# Side-chain replacements in an antibody Fv against a bacterial transcriptional regulator

Target, a bacterial transcriptional regulator: MPHRKVTAIIRSDALEKVESRLQEFGVRGISVSRVKGYGEYANFYARDWLTSHARIEIFTAAEHAEQIVAAIIDAAHVGQAGDGIVAILPVEKLYRIRSRAEAFAGEI

Starting Fv, numbered sequentially along each of its heavy (HC) and light (LC) chains: VH: QVQLVQSGAEVRKPGASVKVSCKASGDTSGTSLISWVRQAPGQGLEWMGSIYPPVGTAAYAQKFQGRVTITADESTSTAYMELSSLRSEDTAIYYCARFLLKLQKFDSWGKGTLVTVSS VL: DIQMTQSPSTLSASIGDRVTITCRASEGIGNNLAWYQQKPGKAPKLLIYKASNLESGAPSRFSGSGSGTDFTLTISSLQPDDFATYYCQQLYLMKVTFGGGTKLEIK

A model of the two together, with the target as the first chain:
């Protein structure tokens, strides 16, 4: 499979630093959405016990995924619970809507 | 600024391995890579690989994949390049260089380490 | 991977000449292109970064231009110290590509 999806859940306050680091590594496009959830040390007694996080999604070539993961980990790391997670997922097929065609390995 | 100090010249026989060190000193602030670039006599610059020391992730040129290993020890500010299965065509000067990601430039180069591979 | 094509491979010129060296990337790299000068027996020395920014301490007769795929290094009036080999360089996701080099020789 020539493509991967890198997906990360990070603290909202780390988002700007992660975005900047990804740009410096040369990542061309990312998708960001706001999510709510809880993790290892959720405080169920707080008024809003679900914490706000950012979800980042990046489609990339298989050979680039580890470099992107490294950029996200370093930029988001503070060494505490709730720093987040990042995963590499296989992509069975990837299409570009503009060209109406399947993307080849080096296209993105 | 940053100074990169490399280990001394090495002589090896074909089939052996060599490990070259690169110690950074001075102002090491800023997000950077350490890259290894070699130059055979009379030839151009050839990138071998880079490492991102905060995470330890490395990337390698396809030509060297499987023969080169690049590592870093952040506690000593030292990067290492190990090249195995040496051949006579691996005779070259091996440079380490620091790449500043924000400015997209190699801002500091080591003086180079001559590795000679001969019987 | 991104390929960098540098031309010419060798250039003969006289002191006082205006010299241009070109570098072409196989795909768009924005302005993320640097130029280096190398003299025999020495490590490369940075001249230009981000296509057009003169590195501190580099002579003002050096300038860079271009964006996207086509880049040029210009020496406005060649000096004796400028006879050297020149390289362009780009980086994408930790992977580095150098151009093949241009050896600038005295005519």
């Amino acid at each position: 499979m020539p493509h991967r999806k890198v997906t990360a859940i990070i603290r909202s306050d780390a988002l700007e630093k992660v975005e900047s680091r990804l740009q410096e590594f040369g990542v061309r496009g990312i998708s960001v959405s706001r999510v709510k959830g809880y993790g290892e040390y959720a405080n169920f007694y707080a008024r809003d016990w679900l914490t706000s996080h950012a979800r980042i999604e990046i489609f990339t070539a298989a050979e680039h995924a580890e470099q992107i993961v490294a950029a996200i980990i370093d930029a988001a790391h503070v060494g505490q619970a709730g720093d987040g997670i990042v995963a590499i997922l296989p992509v069975e097929k990837l299409y570009r809507i503009r060209s109406r065609a399947e993307a080849f390995a080096g296209e993105i | 600024q940053v100074q990169l100090v490399q280990s001394g010249a090495e002589v090896r026989k074909p089939g052996a391995s060599v490990k070259v060190s690169c110690k950074a000193s001075g102002d090491t602030s800023g997000t950077s890579l350490i890259s290894w670039v070699r130059q055979a006599p009379g030839q151009g610059l050839e990138w071998m690989g880079s490492i991102y020391p905060p995470v330890g992730t490395a990337a390698y040129a396809q030509k060297f994949q499987g023969r080169v290993t690049i590592t870093a020890d952040e506690s000593t500010s030292t990067a290492y390049m190990e090249l195995s299965s040496l051949r006579s065509e691996d005779t070259a000067i091996y440079y380490c260089a620091r790449f500043l990601l924000k400015l997209q430039k190699f801002d500091s180069w080591g003086k180079g380490t001559l590795v000679t591979v001969s019987s | 991977d991104i390929q960098m094509t540098q031309s010419p491979s060798t250039l003969s010129a006289s002191i006082g000449d205006r010299v241009t060296i070109t570098c072409r990337a196989s795909e768009g790299i924005g302005n993320n292109l640097a130029w280096y000068q190398q003299k025999p027996g020495k490590a490369p020395k940075l001249l230009i970064y981000k296509a057009s920014n003169l590195e501190s301490g580099a002579p003002s007769r050096f300038s860079g231009s271009g964006s996207g795929t086509d880049f040029t290094l210009t020496i406005s009036s060649l000096q004796p110290d400028d006879f050297a080999t020149y390289y362009c360089q780009q980086l994408y996701l930790m992977k580095v590509t150098f151009g093949g080099g241009t050896k600038l020789e005295i005519k």

All structures and binding changes described here were predicted by computer, and none was measured in the laboratory.

## HC Y52F + HC L101Q

HC Y52 in CDR-H2 hydrogen-bonded to target R21 and D74 and packed against F25, A70 and D74. HC L101 in CDR-H3 also lay against target F25. The two replacements yielded a far looser predicted binder, with no reliable pose. Losing the hydroxyl or placing an amide beside the target's aromatic ring could each have been responsible.

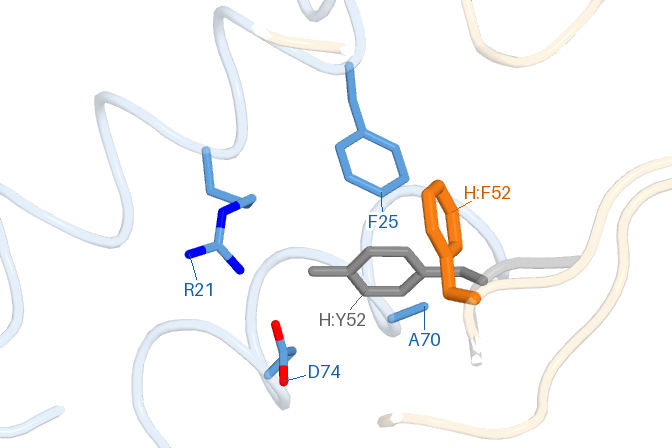
HC Y52F is laid onto the parent pose near target R21, F25, A70 and D74, with the old side chain gray, the new one orange and the target blue. Each close-up shows one of several predicted models, with close polar atoms joined by dashes; only those that persist from model to model count as bonds in the text.

## HC L101F + LC K95H

HC L101 touched target F25, while LC K95 in CDR-L3 only grazed target E63. After these replacements, predicted affinity was lower. HC F101 reached target E24 as well as F25, and LC H95 brushed E63, H64 and Q67. The rings may have fitted poorly, but the contacts did not explain the loss.

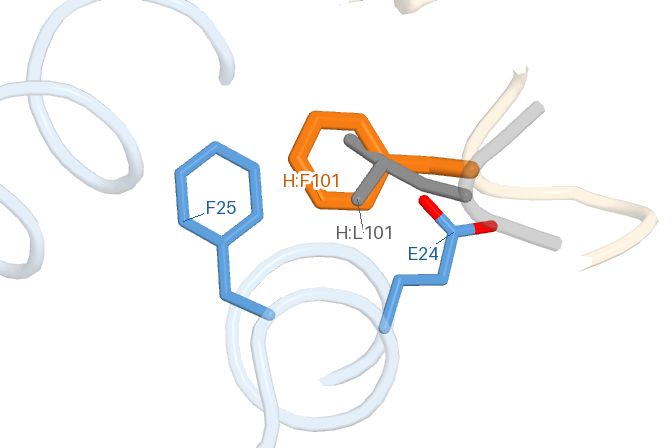
HC L101F is shown with target E24 and F25.

## LC E27Q + LC Y92E

Consider replacing LC E27, which formed a salt bridge from CDR-L1 to target R28, and LC Y92, which rested on target G26 and H64. This tended to worsen modelled binding. LC Q27 merely skimmed target G106, and LC E92 target F25. Both a charge pair and aromatic packing had gone, and either could have mattered.

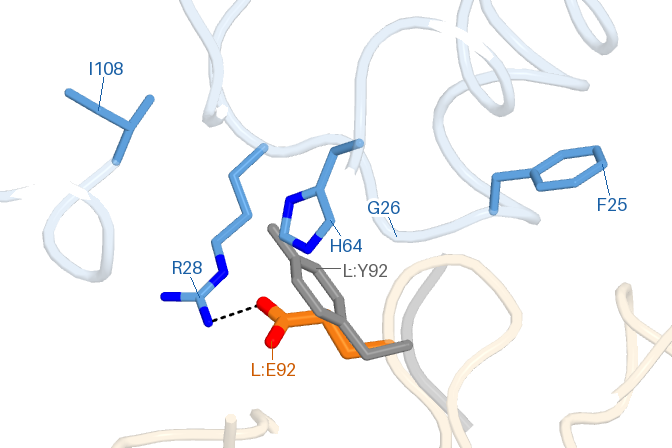
LC Y92E is shown with target F25, G26, R28, H64 and I108.

## HC V55I + HC L101I

HC V55 sat against target A70 and D74, and HC L101 against target F25. The double isoleucine mutant was predicted to bind far more loosely and had no dependable pose. Both positions stayed hydrophobic, suggesting that at least one was sensitive to size or branching.

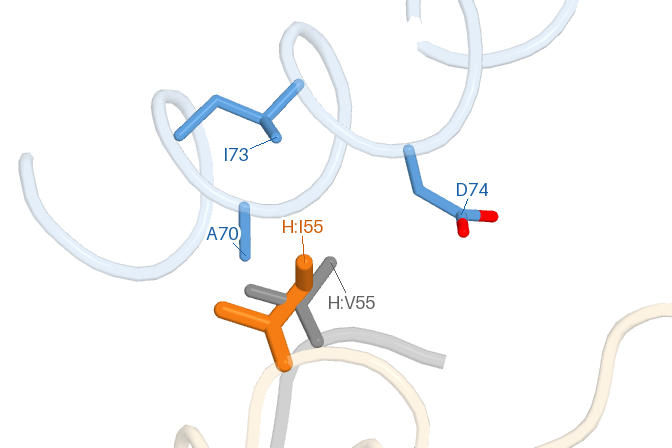
HC V55I is shown with target A70, I73 and D74.

## HC A58S + LC G28A

HC A58 lay at the fringe of target Q67, and LC G28 at the fringe of target R28. After replacement, computed affinity was about the same. Both contacts remained marginal, which probably left room for these small additions.

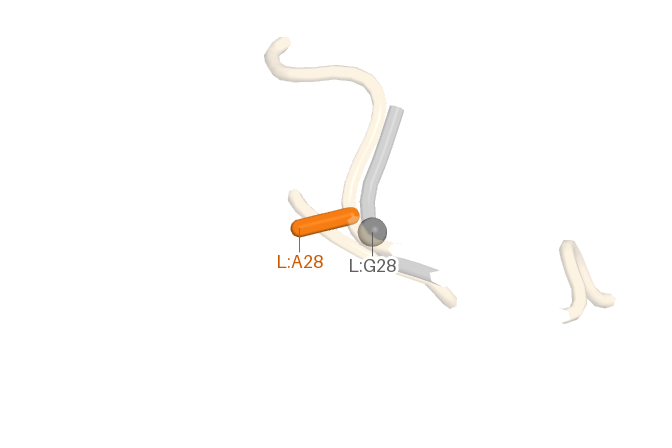
LC G28A is shown with no target residue close enough to draw.

## LC Y92F

Consider removing the hydroxyl from LC Y92, whose side chain covered target G26 and H64. This tended to leave predicted binding alone, and the parent sequence was retained. LC F92 kept both contacts, so the hydroxyl appeared dispensable.

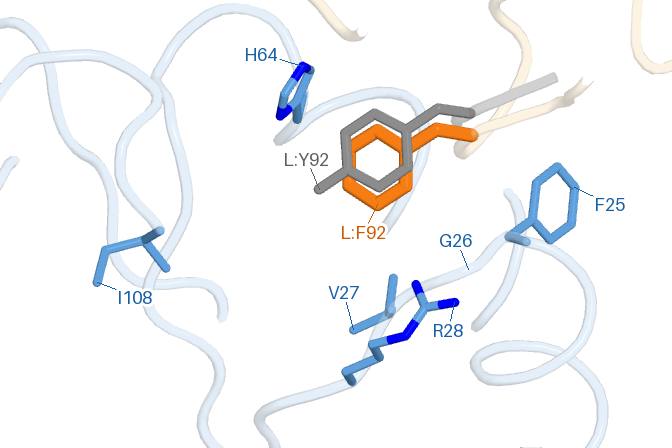
LC Y92F is shown with target F25, G26, V27, R28 and H64.

## LC Y92F + LC K95M

LC Y92 packed against target G26 and H64, and LC K95 scarcely reached target E63. Together the replacements yielded a tighter predicted binder, which became the parent sequence. LC M95 packed against target H64, and neighboring LC M94 gained a backbone hydrogen bond to target Q67. Because LC Y92F alone had been neutral, the gain probably came from methionine, whose flexible, uncharged chain could settle against the histidine ring.

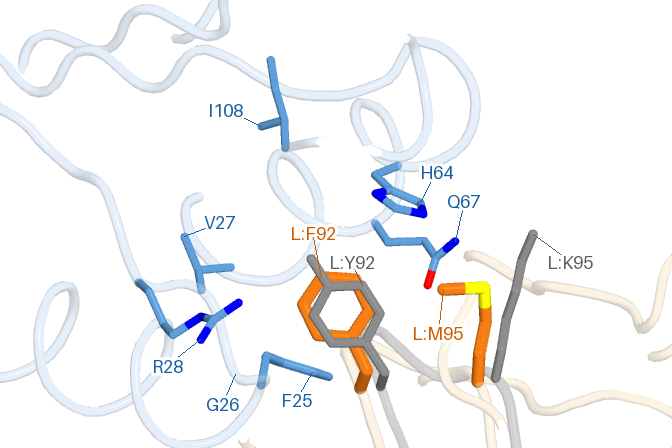
LC Y92F + LC K95M is shown with target G26, H64, Q67 and nearby residues.

## HC A59N

HC A59 in CDR-H2 packed against target Q67. After its replacement, expected affinity was lower. HC N59 hydrogen-bonded to target Q67, but the backbone bond from LC M94 to that residue disappeared. The asparagine may have competed with a more useful partner.

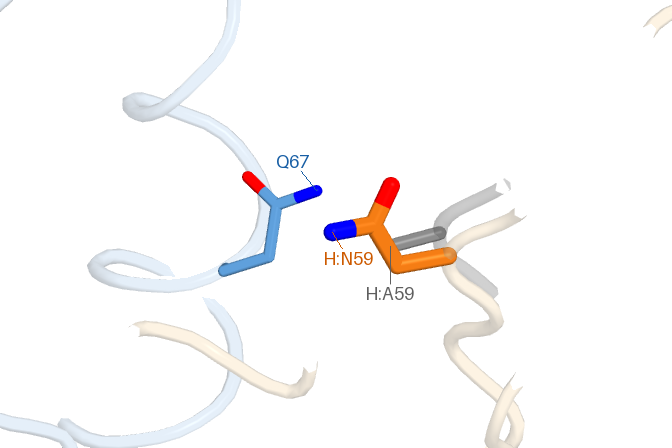
HC A59N is shown with target Q67.

## HC Y52W + LC G28R

Consider enlarging HC Y52, hydrogen-bonded to target R21 and D74, and LC G28, at the edge of target R28. This tended to weaken predicted binding. HC W52 added packing against target A71 but made neither hydrogen bond. HC P54 lost contact with target D74, and the salt bridge from LC E27 to target R28 broke, perhaps disturbed by the adjacent new arginine. Extra bulk apparently could not offset the lost polar pairs.

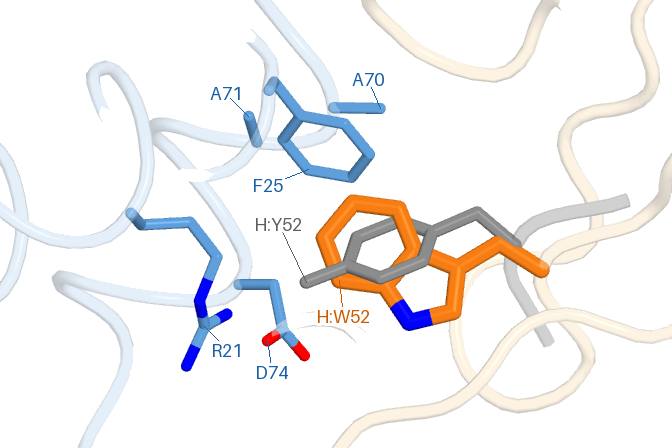
HC Y52W is shown with target R21, F25, A70, A71 and D74.

## HC L101W + HC Q104P

In the parent sequence, HC L101 touched target E24 and F25, and HC Q104 hydrogen-bonded to the E24 backbone. The replacements yielded a much looser predicted binder that could not be placed with confidence. Proline cannot donate that bond and may have distorted CDR-H3, while tryptophan may have been too large.

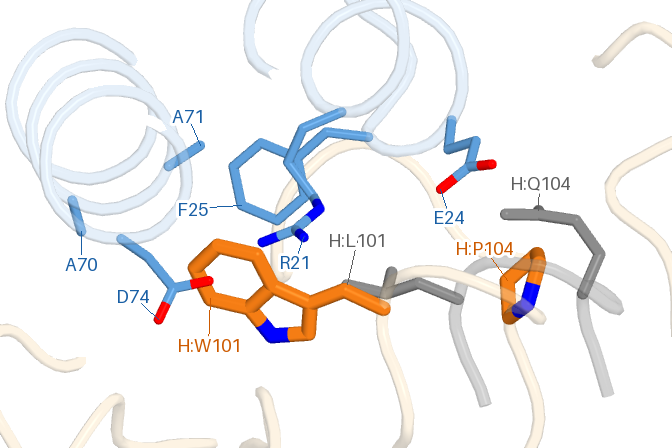
HC L101W + HC Q104P is shown with target R21, E24, F25, A70, A71 and D74.

## HC L33K + LC G28S

HC L33 in CDR-H1 lay against target F25, and LC G28 grazed target R28. After these replacements, computed affinity was far lower, and no trustworthy pose emerged. A charge in the nonpolar surroundings of target F25 seemed the likelier cause, although the serine was not tested separately.

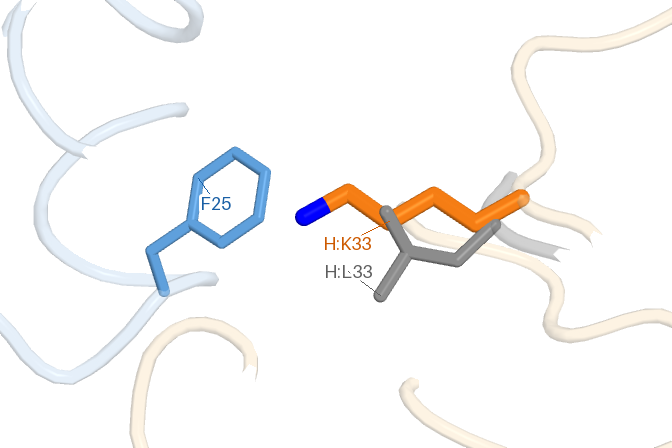
HC L33K is laid onto the parent pose beside target F25.

## LC F92L + LC M95H

Consider replacing LC F92, on target G26 and H64, and LC M95, also on H64. This tended to worsen modelled binding. LC L92 kept its partners, but LC H95 only brushed target E63, H64 and Q67. Hydrogen bonds from LC M94 to target Q67 and HC T31 to target R21 vanished. The pattern fitted a role for methionine, though the smaller leucine may have contributed.

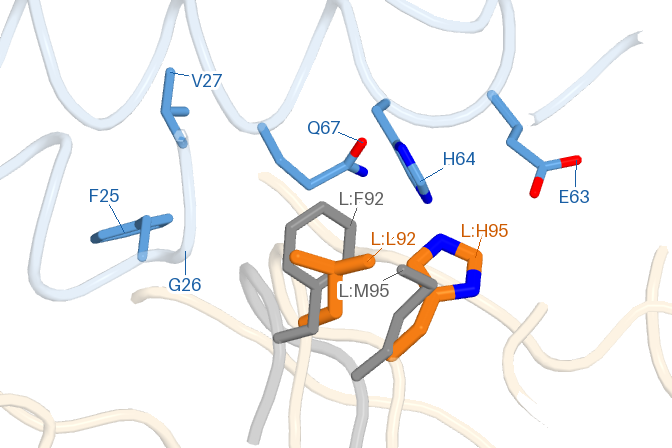
LC F92L + LC M95H is shown with target G26, E63, H64, Q67 and nearby residues.

## HC P54N + LC E27D

HC P54 packed against target D74, and LC E27 paired with target R28. The replacements yielded a tighter predicted binder, and both entered the parent sequence. HC N54 added a hydrogen bond to target D74, while the shorter LC D27 preserved the salt bridge. Either the new donor or a better-placed carboxylate could have helped.

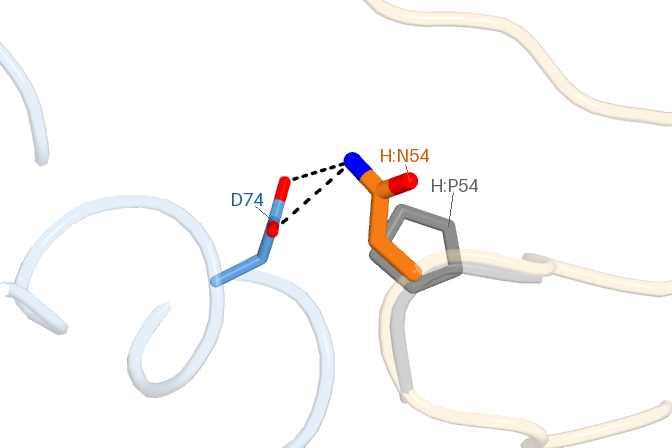
HC P54N is shown with target D74.

## HC L33I + HC N54Y

HC L33 touched target F25, and HC N54 hydrogen-bonded to target D74. After replacement, predicted affinity was essentially unchanged, so the parent sequence stood. HC I33 still packed against target F25, and HC Y54 lay against target D74 without the hydrogen bond. That bond therefore seemed inessential, unless new packing compensated for it.

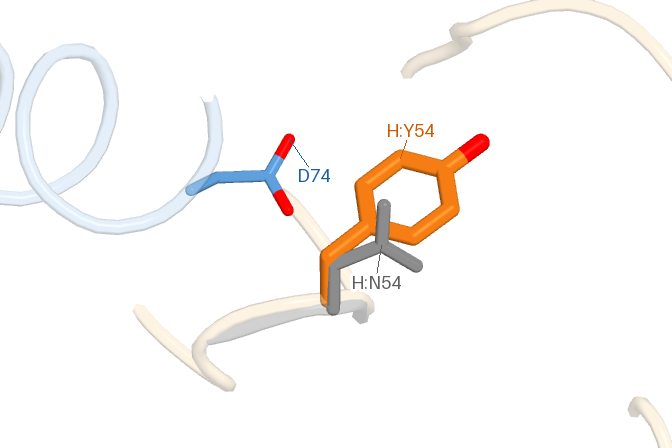
HC N54Y is shown with target D74.

## LC F92Y

Consider restoring the hydroxyl to LC F92, which contacted target G26 and H64. This tended to leave computed binding alone, and phenylalanine was kept. LC Y92 retained only the target G26 contact, while LC M94 gained packing against target F25. Either ring again appeared adequate.

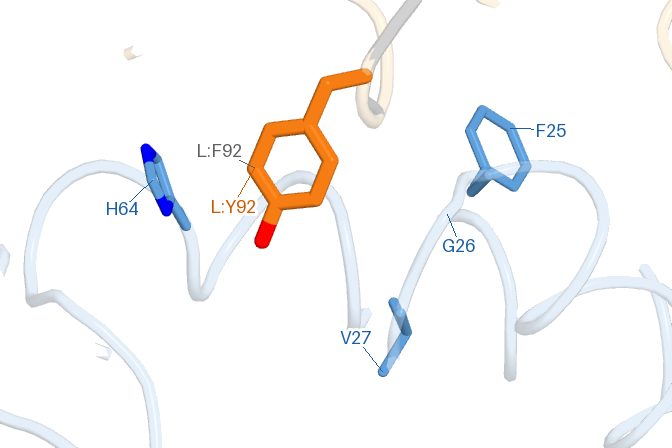
LC F92Y is shown with target F25, G26, V27 and H64.

## LC L91K

LC L91 in CDR-L3 made only glancing contact with target E24 and F25. Its replacement yielded a tighter predicted binder and was carried forward. LC K91 hydrogen-bonded to the backbone of target E24. LC M94 gained packing against target F25, although HC L33 lost it and LC D1 lost a hydrogen bond to target H64. The long lysine probably helped by bringing a charged donor to a carbonyl that leucine could not satisfy.

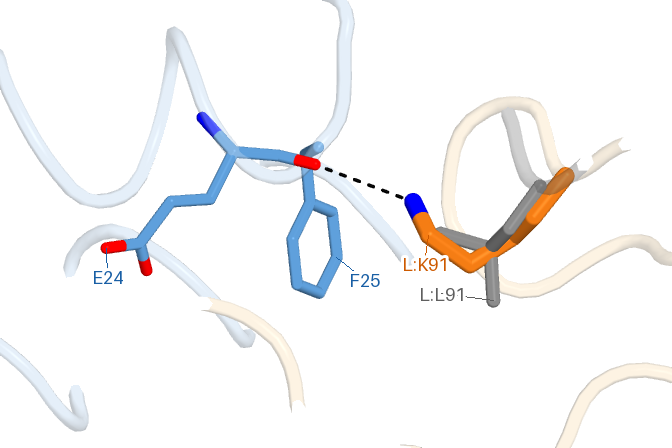
LC L91K is shown with target E24 and F25.

## The resulting design

The best design carried HC P54N + LC E27D + LC L91K + LC Y92F + LC K95M. It had a confidently modelled interface and was predicted to bind far better than the starting Fv.

Final sequence: VH: QVQLVQSGAEVRKPGASVKVSCKASGDTSGTSLISWVRQAPGQGLEWMGSIYPNVGTAAYAQKFQGRVTITADESTSTAYMELSSLRSEDTAIYYCARFLLKLQKFDSWGKGTLVTVSS VL: DIQMTQSPSTLSASIGDRVTITCRASDGIGNNLAWYQQKPGKAPKLLIYKASNLESGAPSRFSGSGSGTDFTLTISSLQPDDFATYYCQQKFLMMVTFGGGTKLEIK

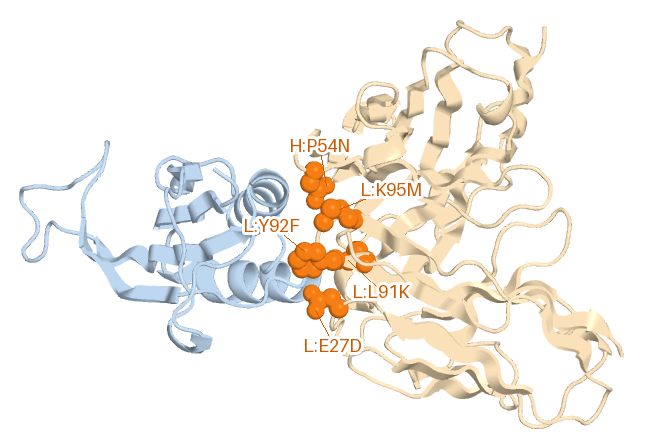
The final complex is shown with the target pale blue, the binder pale orange and the replaced side chains as orange spheres.

## What the predictions favored

Around target F25, the predictions favored nonpolar side chains: leucine at HC 101, leucine or isoleucine at HC 33, and the unaltered LC L93 and LC M94. Hydrogen-bond donors suited the adjacent target E24 backbone, supplied by HC Q104 and LC K91.

HC Y52 bridged target R21 and D74, with compact HC V55 against target A70 and either asparagine or tyrosine at HC 54. Near target G26 and H64, the preferred arrangement was an aromatic ring at LC 92 and methionine at LC 95. Target R28 was best matched by an acid at LC 27.

The predictions argued against asparagine at HC 59, despite its new hydrogen bond. Every mutant altering HC Y52 or HC L101 also fared worse, as did those with lysine at HC 33, proline at HC 104, glutamate at LC 92 or histidine at LC 95. These were all paired replacements, however, so their individual costs remained uncertain.